The binder covers a patch of strands, loops and helical turns on naphthalene 1,2-dioxygenase from Pseudomonadota, where nonpolar side chains lie among acidic and other polar ones. The binder is a nanobody, numbered sequentially along its chain. All structures and effects described here come from computation, and none has been measured.

Target, possibly a single domain: MSQPTAQKPKRWQYLIDVASLEPNDATPVELGNRVMAVYDTNEGIFVSDARCTHAGANLCDGYFDGKYIECPLHQGLFDATTGKAVAAPVTRNLRLYENRTVDGKLQILV

Starting nanobody: QVQLVESGGGLVQPGRSLRLSCAASGYTRPIKYMAWYRQAPGKQRELVASIYSTGVTNYADSVKGRFTISRDNGKNTVYLQMNSLKPEDTAVYYCNVNLLDYWGQGTQVTVSS

A model of the two together, with the target as the first chain:
Amino acid sequence: MSQPTAQKPKRWQYLIDVASLEPNDATPVELGNRVMAVYDTNEGIFVSDARCTHAGANLCDGYFDGKYIECPLHQGLFDATTGKAVAAPVTRNLRLYENRTVDGKLQILV
Amino acid sequence: QVQLVESGGGLVQPGRSLRLSCAASGYTRPIKYMAWYRQAPGKQRELVASIYSTGVTNYADSVKGRFTISRDNGKNTVYLQMNSLKPEDTAVYYCNVNLLDYWGQGTQVTVSS
């Protein structure tokens, strides 16, 4: 397994006010030229890219049951709390971004 | 297919107002986010204002205090009230739903003496 190359230090990036989030659902959030998915779950808030790893659909358009998010195009399934691909056709996990909330502002470490 | 139809643009003098509307049709999933973007010639499309289904709004710094985004309850329609228009507001205005990569034809706003 190759070691990743050292890169510039990560920093906390403001993403969205928590008050904007759709309860118990995935909320799309723009970050630069990317779209992020923010999942409000019983286990807390989780953040991935909104782009499904199989075909590039916007995951926020999929059905969310409070833990699993279904890709709207081919109905692949991911665990939003871990990023793990759990049902075909998806096989590649989502990257989850470390996040925190400070004064009602959700930030991710990038 | 999602269809977005923007309207309400026009040619106006500086300091005047316009109200834009956008109707989204063919979209059956919950709309969690609606927004207005604009694109001037030779520039990238930029966010102007957004509104989440929770009611929270956001504005570009250049339009704060002058523009107001709103949406109808139970309709897939978003509005942009544009007051105190400036020449710098000249652009094609586009609406967006759920940050999807679907765009209408837009509506031209031209602010000129």
């Amino acid at each position: 397994m190759s070691q990743p190359t050292a890169q510039k230090p990560k920093r906390w990036q403001y993403l969205i006010d928590v008050a904007s989030l759709e309860p118990n659902d995935a909320t799309p959030v723009e970050l630069g030229n990317r779209v992020m998915a923010v999942y409000d779950t019983n286990e807390g808030i989780f953040v991935s890219d909104a782009r499904c790893t199989h075909a590039g659909a916007n995951l926020c358009d999929g059905y969310f049951d409070g833990k699993y998010i279904e890709c709207p195009l081919h109905q692949g399934l991911f665990d939003a709390t871990t990023g793990k691909a759990v049902a075909a056709p998806v096989t590649r996990n989502l990257r989850l971004y470390e996040n925190r909330t400070v004064d009602g502002k959700l930030q991710i470490l990038v | 297919q999602v269809q977005l139809v923007e309207s309400g643009g026009g040619l106006v003098q500086p300091g005047r107002s316009l109200r834009l509307s956008c109707a989204a049709s063919g979209y059956t999933r919950p709309i969690k986010y609606m927004a207005w973007y604009r694109q001037a010639p030779g520039k990238q499309r930029e966010l102007v204002a957004s509104i989440y289904s929770t009611g929270v709004t956001n504005y570009a710094d250049s339009v704060k205090g002058r523009f107001t985004i709103s949406r109808d309850n139970g309709k897939n329609t978003v509005y942009l009230q544009m007051n105190s228009l400036k020449p710098e507001d000249t652009a094609v205005y586009y609406c967006n739903v759920n940050l999807l990569d679907y765009w209408g034809q837009g509506t031209q706003v031209t602010v000129s003496s």

At the outset, the nanobody's CDR1 loop reaches target Asp25 and Asp61, and CDR2 lies along the stretch from target Ile16 to Pro28. CDR3 meets target Asn58 and the strand residues Pro28, Val29, Glu30 and Val35. Each step makes substitutions in the running best, initially this starting design.

## Step 1: position 99

Q: Which is predicted to bind more tightly, the Leu99Val variant or the running best?

A: The running best, by a wide margin. Its Leu99, in CDR3, rests against target Pro28, Val29, Glu30 and Val35. With valine, the nanobody cannot be placed reliably. Valine is shorter and branches next to the backbone, so it probably cannot cover this surface as leucine does.

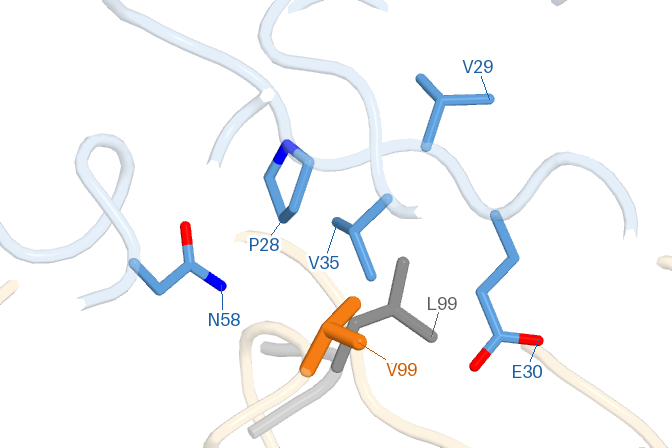
Leu99Val beside target Pro28, Val29, Glu30 and Val35, with the old side chain gray, the new one orange and target residues blue. In every panel, a dashed line is a polar contact in that particular model; only those that persist from model to model count as bonds in the text.

## Step 2: positions 33 and 100

Q: Does Tyr33Ile/Leu100Ile improve the predicted affinity?

A: No, it drops steeply. In the running best, Tyr33 of CDR1 only grazes target Pro28, and Leu100 of CDR3 leans on target Asn58. The variant has no dependable binding position. Both substitutions add branching near the backbone, which could disturb the loops, but their effects cannot be separated.

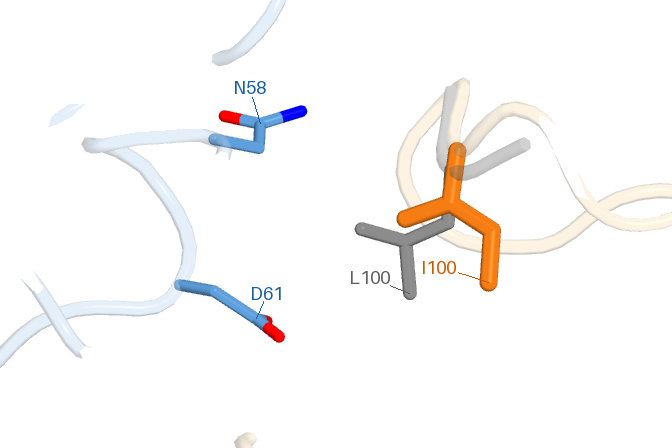
Leu100Ile near target Asn58 and Asp61, with the variant laid onto the earlier design's pose.

## Step 3: position 29

Q: Is Arg29His a gain, a loss or neutral for predicted binding?

A: Neutral. In CDR1, arginine and histidine both lie against target Asp61 and hydrogen-bond to its backbone. That bond needs no positive charge, which may explain why either serves. The running best keeps Arg29.

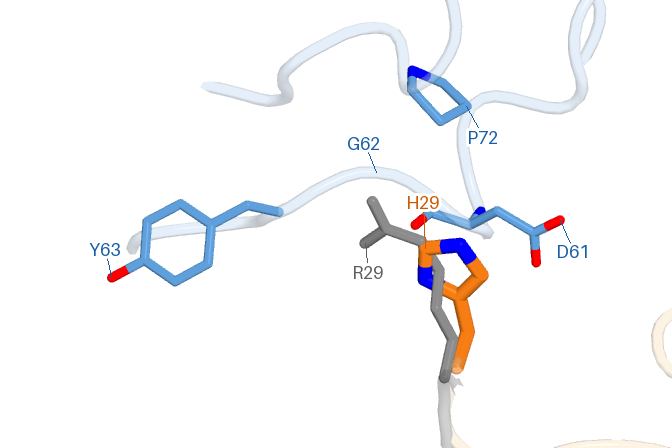
Arg29His with target Asp61, Gly62, Tyr63 and Pro72.

## Step 4: position 99

Q: Is Leu99Met expected to raise, lower or preserve binding?

A: To lower it. Methionine touches the same target residues as leucine, Pro28, Val29, Glu30 and Val35, so the contacts alone do not explain the loss. Its unbranched, flexible chain may fit them less snugly. Leu99 stays.

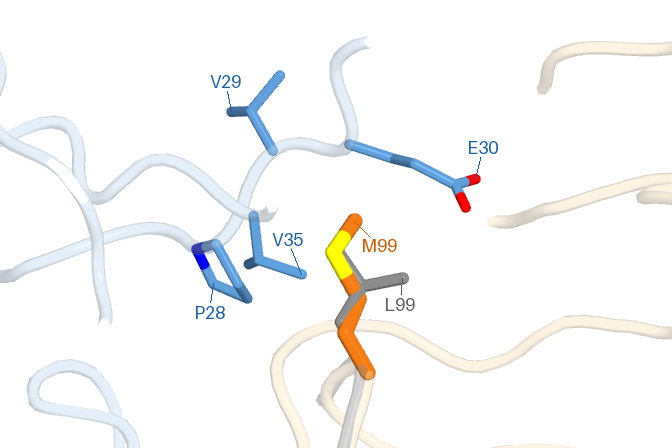
Leu99Met against target Pro28, Val29, Glu30 and Val35.

## Step 5: position 100

Q: Does Leu100Thr make a better or a worse binder in the prediction?

A: A worse one. Leucine sits against target Asn58, whereas threonine only brushes Asn58 and Asp61. The binder's Tyr27 also stops resting on target Asp61. Threonine's hydroxyl gains no hydrogen bond to these polar neighbours, so the substitution seems to bring little in return.

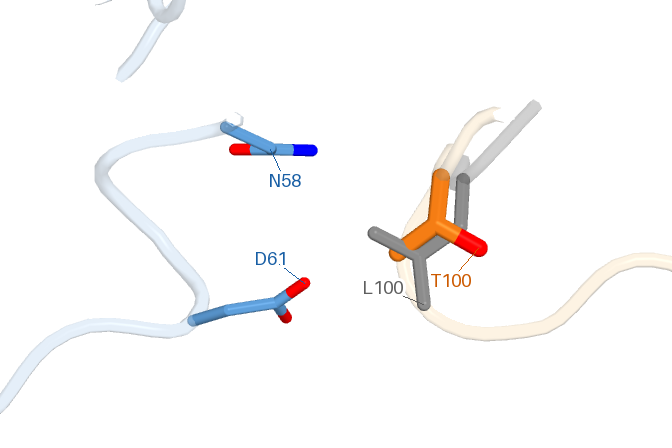
Leu100Thr near target Asn58 and Asp61.

## Step 6: position 52

Q: Between the Tyr52Val variant and the running best, which has the tighter modelled binding?

A: The running best, by far. Its Tyr52, in CDR2, spreads over target Ile16, Ser20 and Thr27 and hydrogen-bonds to the backbone of Pro28. Valine has neither the broad ring nor the hydroxyl, which is probably why no convincing complex emerges.

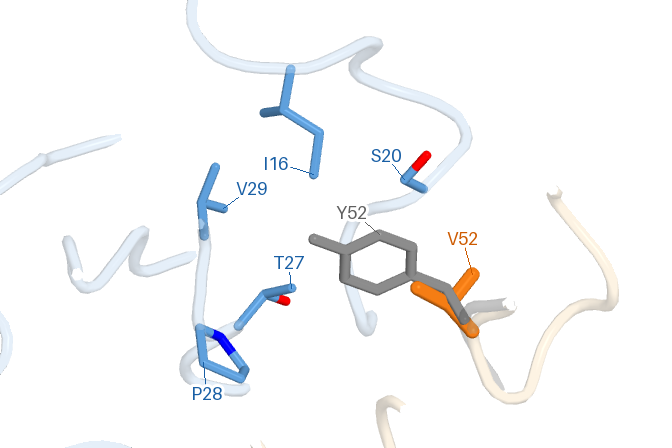
Tyr52Val near target Ile16, Ser20, Thr27, Pro28 and Val29, with the variant laid onto the earlier design's pose.

## Step 7: position 56

Q: Can you tell me whether Val56Ser improves the computed affinity?

A: Yes, it improves. Valine in CDR2 touches target Ala19 and Ser20, in a helical turn. Serine stays against Ser20 and adds a hydrogen bond to it, although the binder's Thr54 loses its bond to the backbone of target Ala19. A compact side chain may suit this turn, with the new bond a possible help. The Ser56 variant becomes the running best.

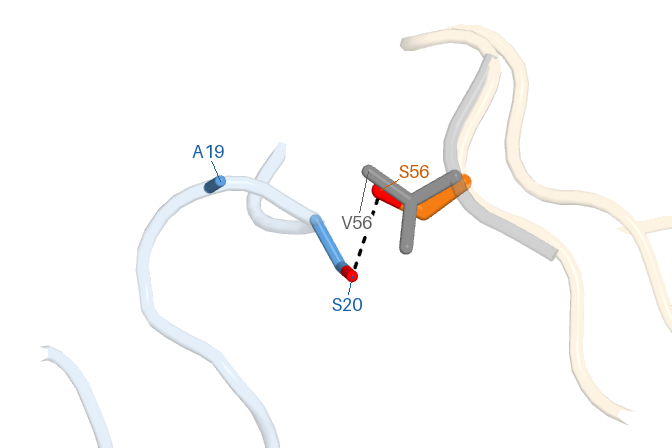
Val56Ser beside target Ala19 and Ser20.

## Step 8: positions 52 and 99

Q: How would you label Tyr52Ser/Leu99Glu for predicted binding: gain, loss or neutral?

A: A large loss. The variant finds no reliable place on the target. Serine removes the ring that covers target Ile16, Ser20 and Thr27, while glutamate puts a negative charge where leucine meets target Pro28, Val29, Val35 and the acidic Glu30. Either substitution could be responsible.

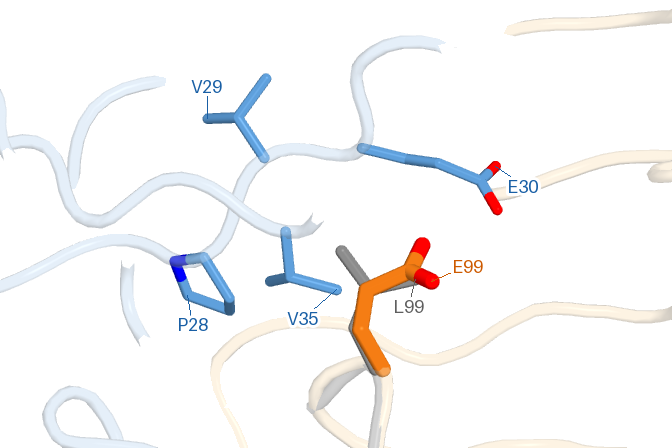
Leu99Glu near target Pro28, Val29, Glu30 and Val35, with the variant laid onto the earlier design's pose.

## Step 9: position 53

Q: Does Ser53His raise, lower or preserve modelled binding?

A: It lowers it. Both side chains hydrogen-bond from CDR2 to target Glu22, so the contacts leave the result unexplained. The bulkier ring may be harder to accommodate for the same bond. Ser53 stays.

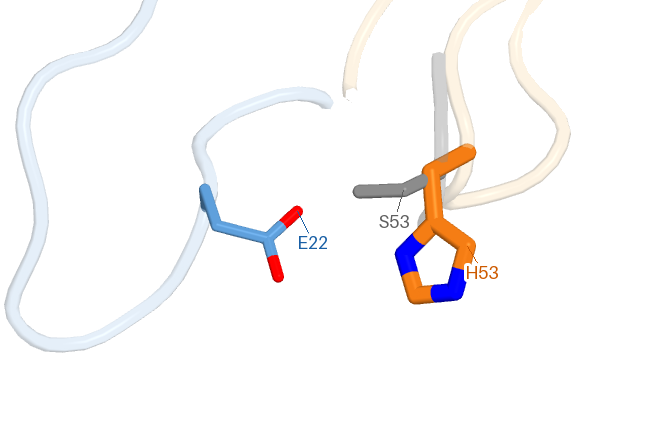
Ser53His next to target Glu22.

## Step 10: positions 27 and 56

Q: Is the nanobody expected to be a better or a worse binder with Tyr27Leu/Ser56Ala?

A: A worse binder. Tyr27 in CDR1 rests on target Asp61 and hydrogen-bonds to it, while leucine makes no lasting contact. Ala56 still touches target Ser20 but lacks serine's hydrogen bond. The binder's framework residue Tyr37 gains contact with target Glu30, evidently too little to compensate. With a hydroxyl removed at each position, neither substitution can be singled out.

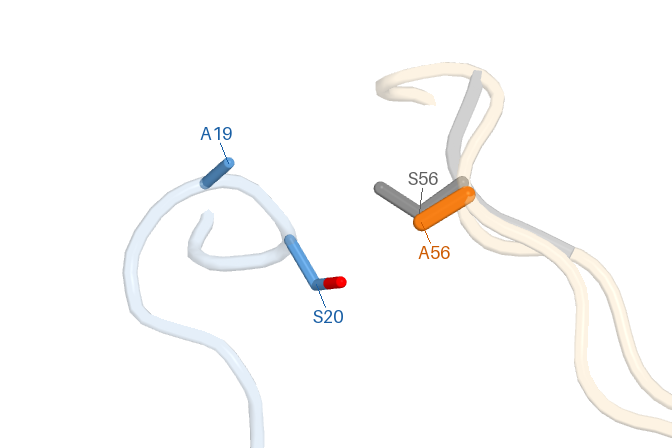
Ser56Ala beside target Ala19 and Ser20.

## Step 11: position 32

Q: Compare the Lys32Arg variant with the running best: which is predicted to hold the target more tightly?

A: The running best. Its Lys32, in CDR1, forms a salt bridge with target Asp25, hydrogen-bonds to the backbones of Ala26 and Cys60, and touches Pro28. Arginine keeps the salt bridge and lies against Asp25 but loses the rest, while the binder's Thr54 gains contact with target Glu22. Lysine's compact charged tip probably fits between the backbone carbonyls better than arginine's wide, flat one.

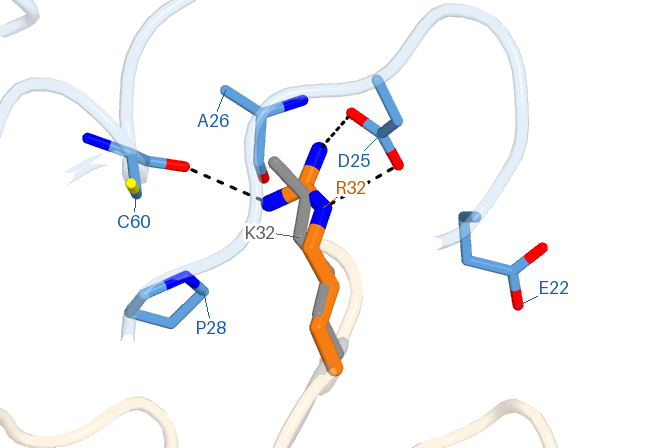
Lys32Arg among target Glu22, Asp25, Ala26, Pro28 and Cys60.

## Step 12: positions 29 and 98

Q: Would Arg29Val/Asn98Arg improve the predicted affinity?

A: No, it falls sharply, and the variant's position on the target is uncertain. Valine cannot make Arg29's side-chain hydrogen bond to the backbone of target Asp61. Asn98, in CDR3, bonds through its own backbone to target Asn58, and a long arginine might crowd that spot. The blame cannot be divided between them.

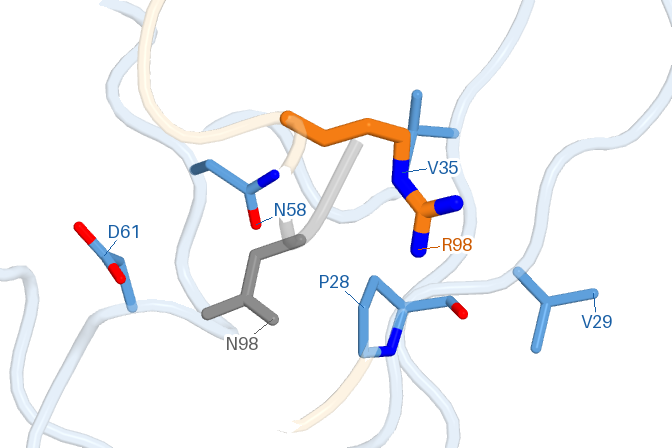
Asn98Arg near target Pro28, Val29, Val35, Asn58 and Asp61, with the variant laid onto the earlier design's pose.

## Step 13: position 100

Q: Does Leu100Gly count as a gain, a loss or neutral in computed binding?

A: A gain. Glycine keeps only a faint contact with target Asn58, but the interface shifts elsewhere. The binder's Arg29, Lys32 and Asn98 now touch target Tyr63, Glu22 and Pro28, respectively. Meanwhile its Tyr27 lets go of target Asp61, and Arg29 loses its bond to that residue's backbone. Glycine's flexibility may let the loops settle differently, since simply shortening the side chain to threonine does not help. Gly100 joins Ser56 in the running best.

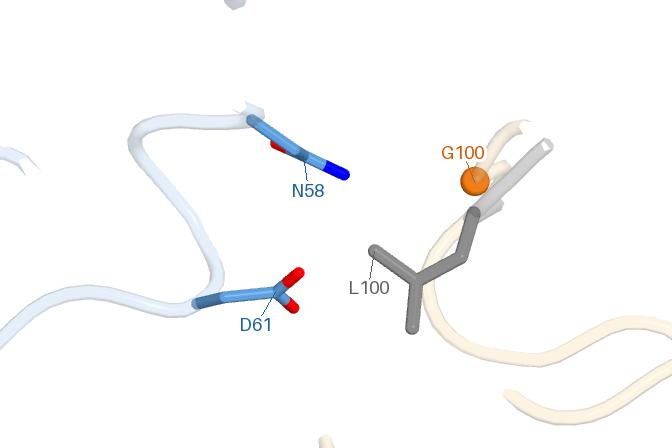
Leu100Gly near target Asn58 and Asp61.

## Step 14: positions 56 and 100

Q: Is Ser56Pro/Gly100Asn predicted to raise, lower or preserve binding?

A: To raise it. Proline remains against target Ser20 without serine's hydrogen bond, so that bond appears dispensable. Asn100 lies against target Asn58 and hydrogen-bonds to both Asn58 and Asp61, a natural role for an amide.

Elsewhere, the binder's Arg29 gains a salt bridge with target Asp25 and its Thr54 meets target Glu22, while its Asp101 loses a salt bridge with target Arg51. Proline may also stiffen CDR2, but the credit belongs to the pair, and both substitutions are carried forward.

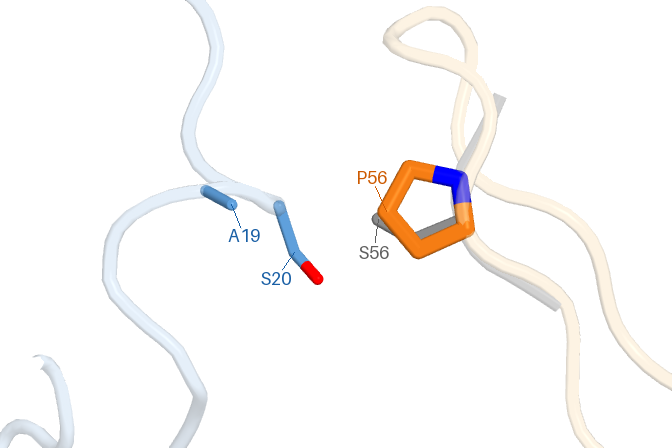
Ser56Pro beside target Ala19 and Ser20.

## Step 15: position 99

Q: Could you assess whether Leu99Ile gives a better or a worse predicted binder?

A: A worse one. Isoleucine still meets target Pro28, Val29, Glu30 and Val35. However, the binder's Arg29 loses its salt bridge with target Asp25, and its Lys32 and Thr54 slip off target Pro28 and Glu22, respectively. Moving the branch toward the backbone may tilt the whole nanobody. As with valine and methionine, being nonpolar seems insufficient without leucine's shape.

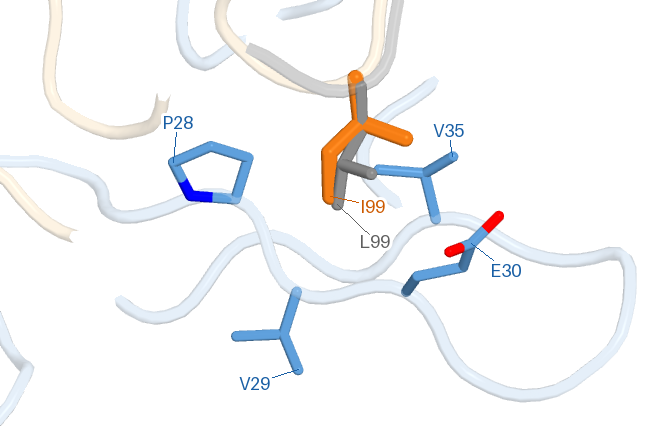
Leu99Ile against target Pro28, Val29, Glu30 and Val35.

## Step 16: position 52

Q: Which is expected to bind more tightly, the Tyr52Ala variant or the running best?

A: The running best, by a long way. Alanine keeps none of tyrosine's contacts with target Ile16, Ser20, Thr27 and Pro28. The binder's Thr54 also parts from target Ser20, and its Arg29 loses a hydrogen bond to the backbone of target Gly62. The tyrosine appears to anchor its neighbours as well as itself.

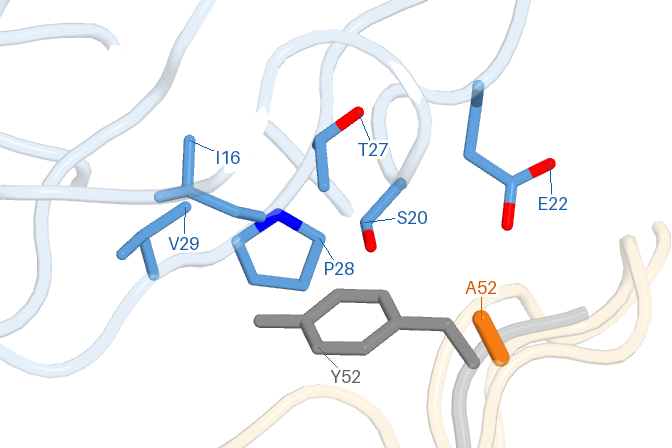
Tyr52Ala near target Ile16, Ser20, Glu22, Thr27, Pro28 and Val29.

## Step 17: position 100

Q: Does the modelled affinity improve with Asn100Ser?

A: No, it drops greatly. Serine only skims target Asn58 and Asp61, without asparagine's hydrogen bonds. The binder's Asp101 regains its salt bridge with target Arg51, but its Arg29 loses the one with target Asp25. Serine, like threonine, seems too short to bond here. This supports a real role for Asn100, though it leaves proline's contribution unknown.

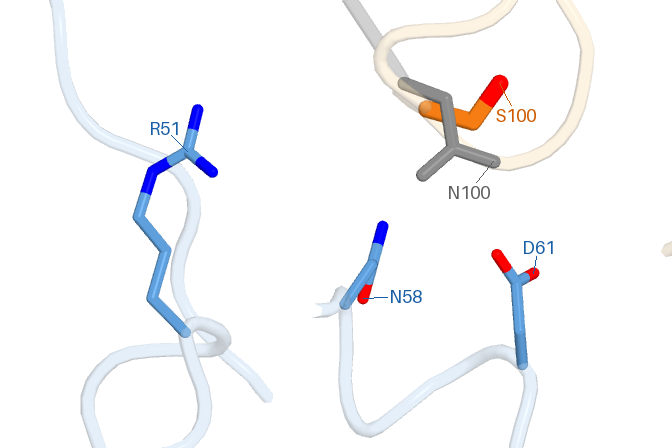
Asn100Ser near target Arg51, Asn58 and Asp61.

## The overall best

The best design comes from step 14 and differs from the start by Val56Pro/Leu100Asn. It is predicted to bind far better than the starting nanobody, and its interface is modelled with confidence.

Final nanobody: QVQLVESGGGLVQPGRSLRLSCAASGYTRPIKYMAWYRQAPGKQRELVASIYSTGPTNYADSVKGRFTISRDNGKNTVYLQMNSLKPEDTAVYYCNVNLNDYWGQGTQVTVSS

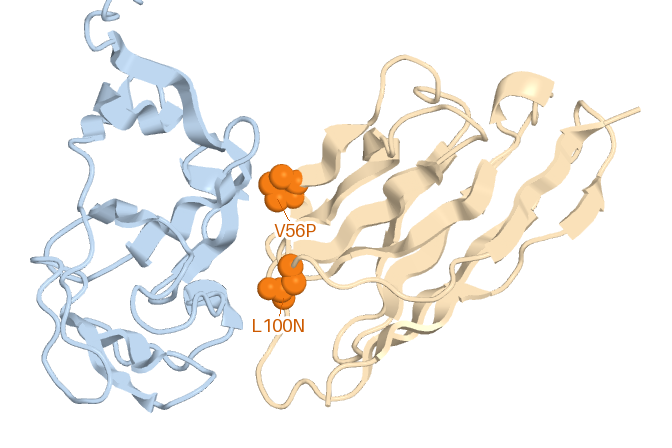
The whole final complex, with the target pale blue, the binder pale orange and the side chains that differ from the start as orange spheres.

## What this target wants

The predictions favor three anchors on the binder. Tyr52 supplies a broad ring over target Ile16, Ser20 and Thr27 and a hydrogen bond to the Pro28 backbone. Leu99 fits target Pro28, Val29, Glu30 and Val35 better than any other side chain tried. Lys32 pairs with target Asp25 while reaching the backbones of Ala26 and Cys60.

Around these, they favor an amide at binder position 100 that bonds to target Asn58 and Asp61, although glycine also outdoes leucine. Position 56 suits a compact residue against target Ser20: serine, or proline in company with Asn100. Serine is preferred to histidine at position 53, facing target Glu22. Arg29 bridges to target Asp25 in the final design, though histidine does equally well in the starting one.

The predictions argue against small side chains at binder position 52, substitutes for leucine at 99, arginine at 32, and serine or threonine at 100. On this surface, keeping a residue's charge or nonpolar character is often not enough, and its reach and shape appear to matter as much.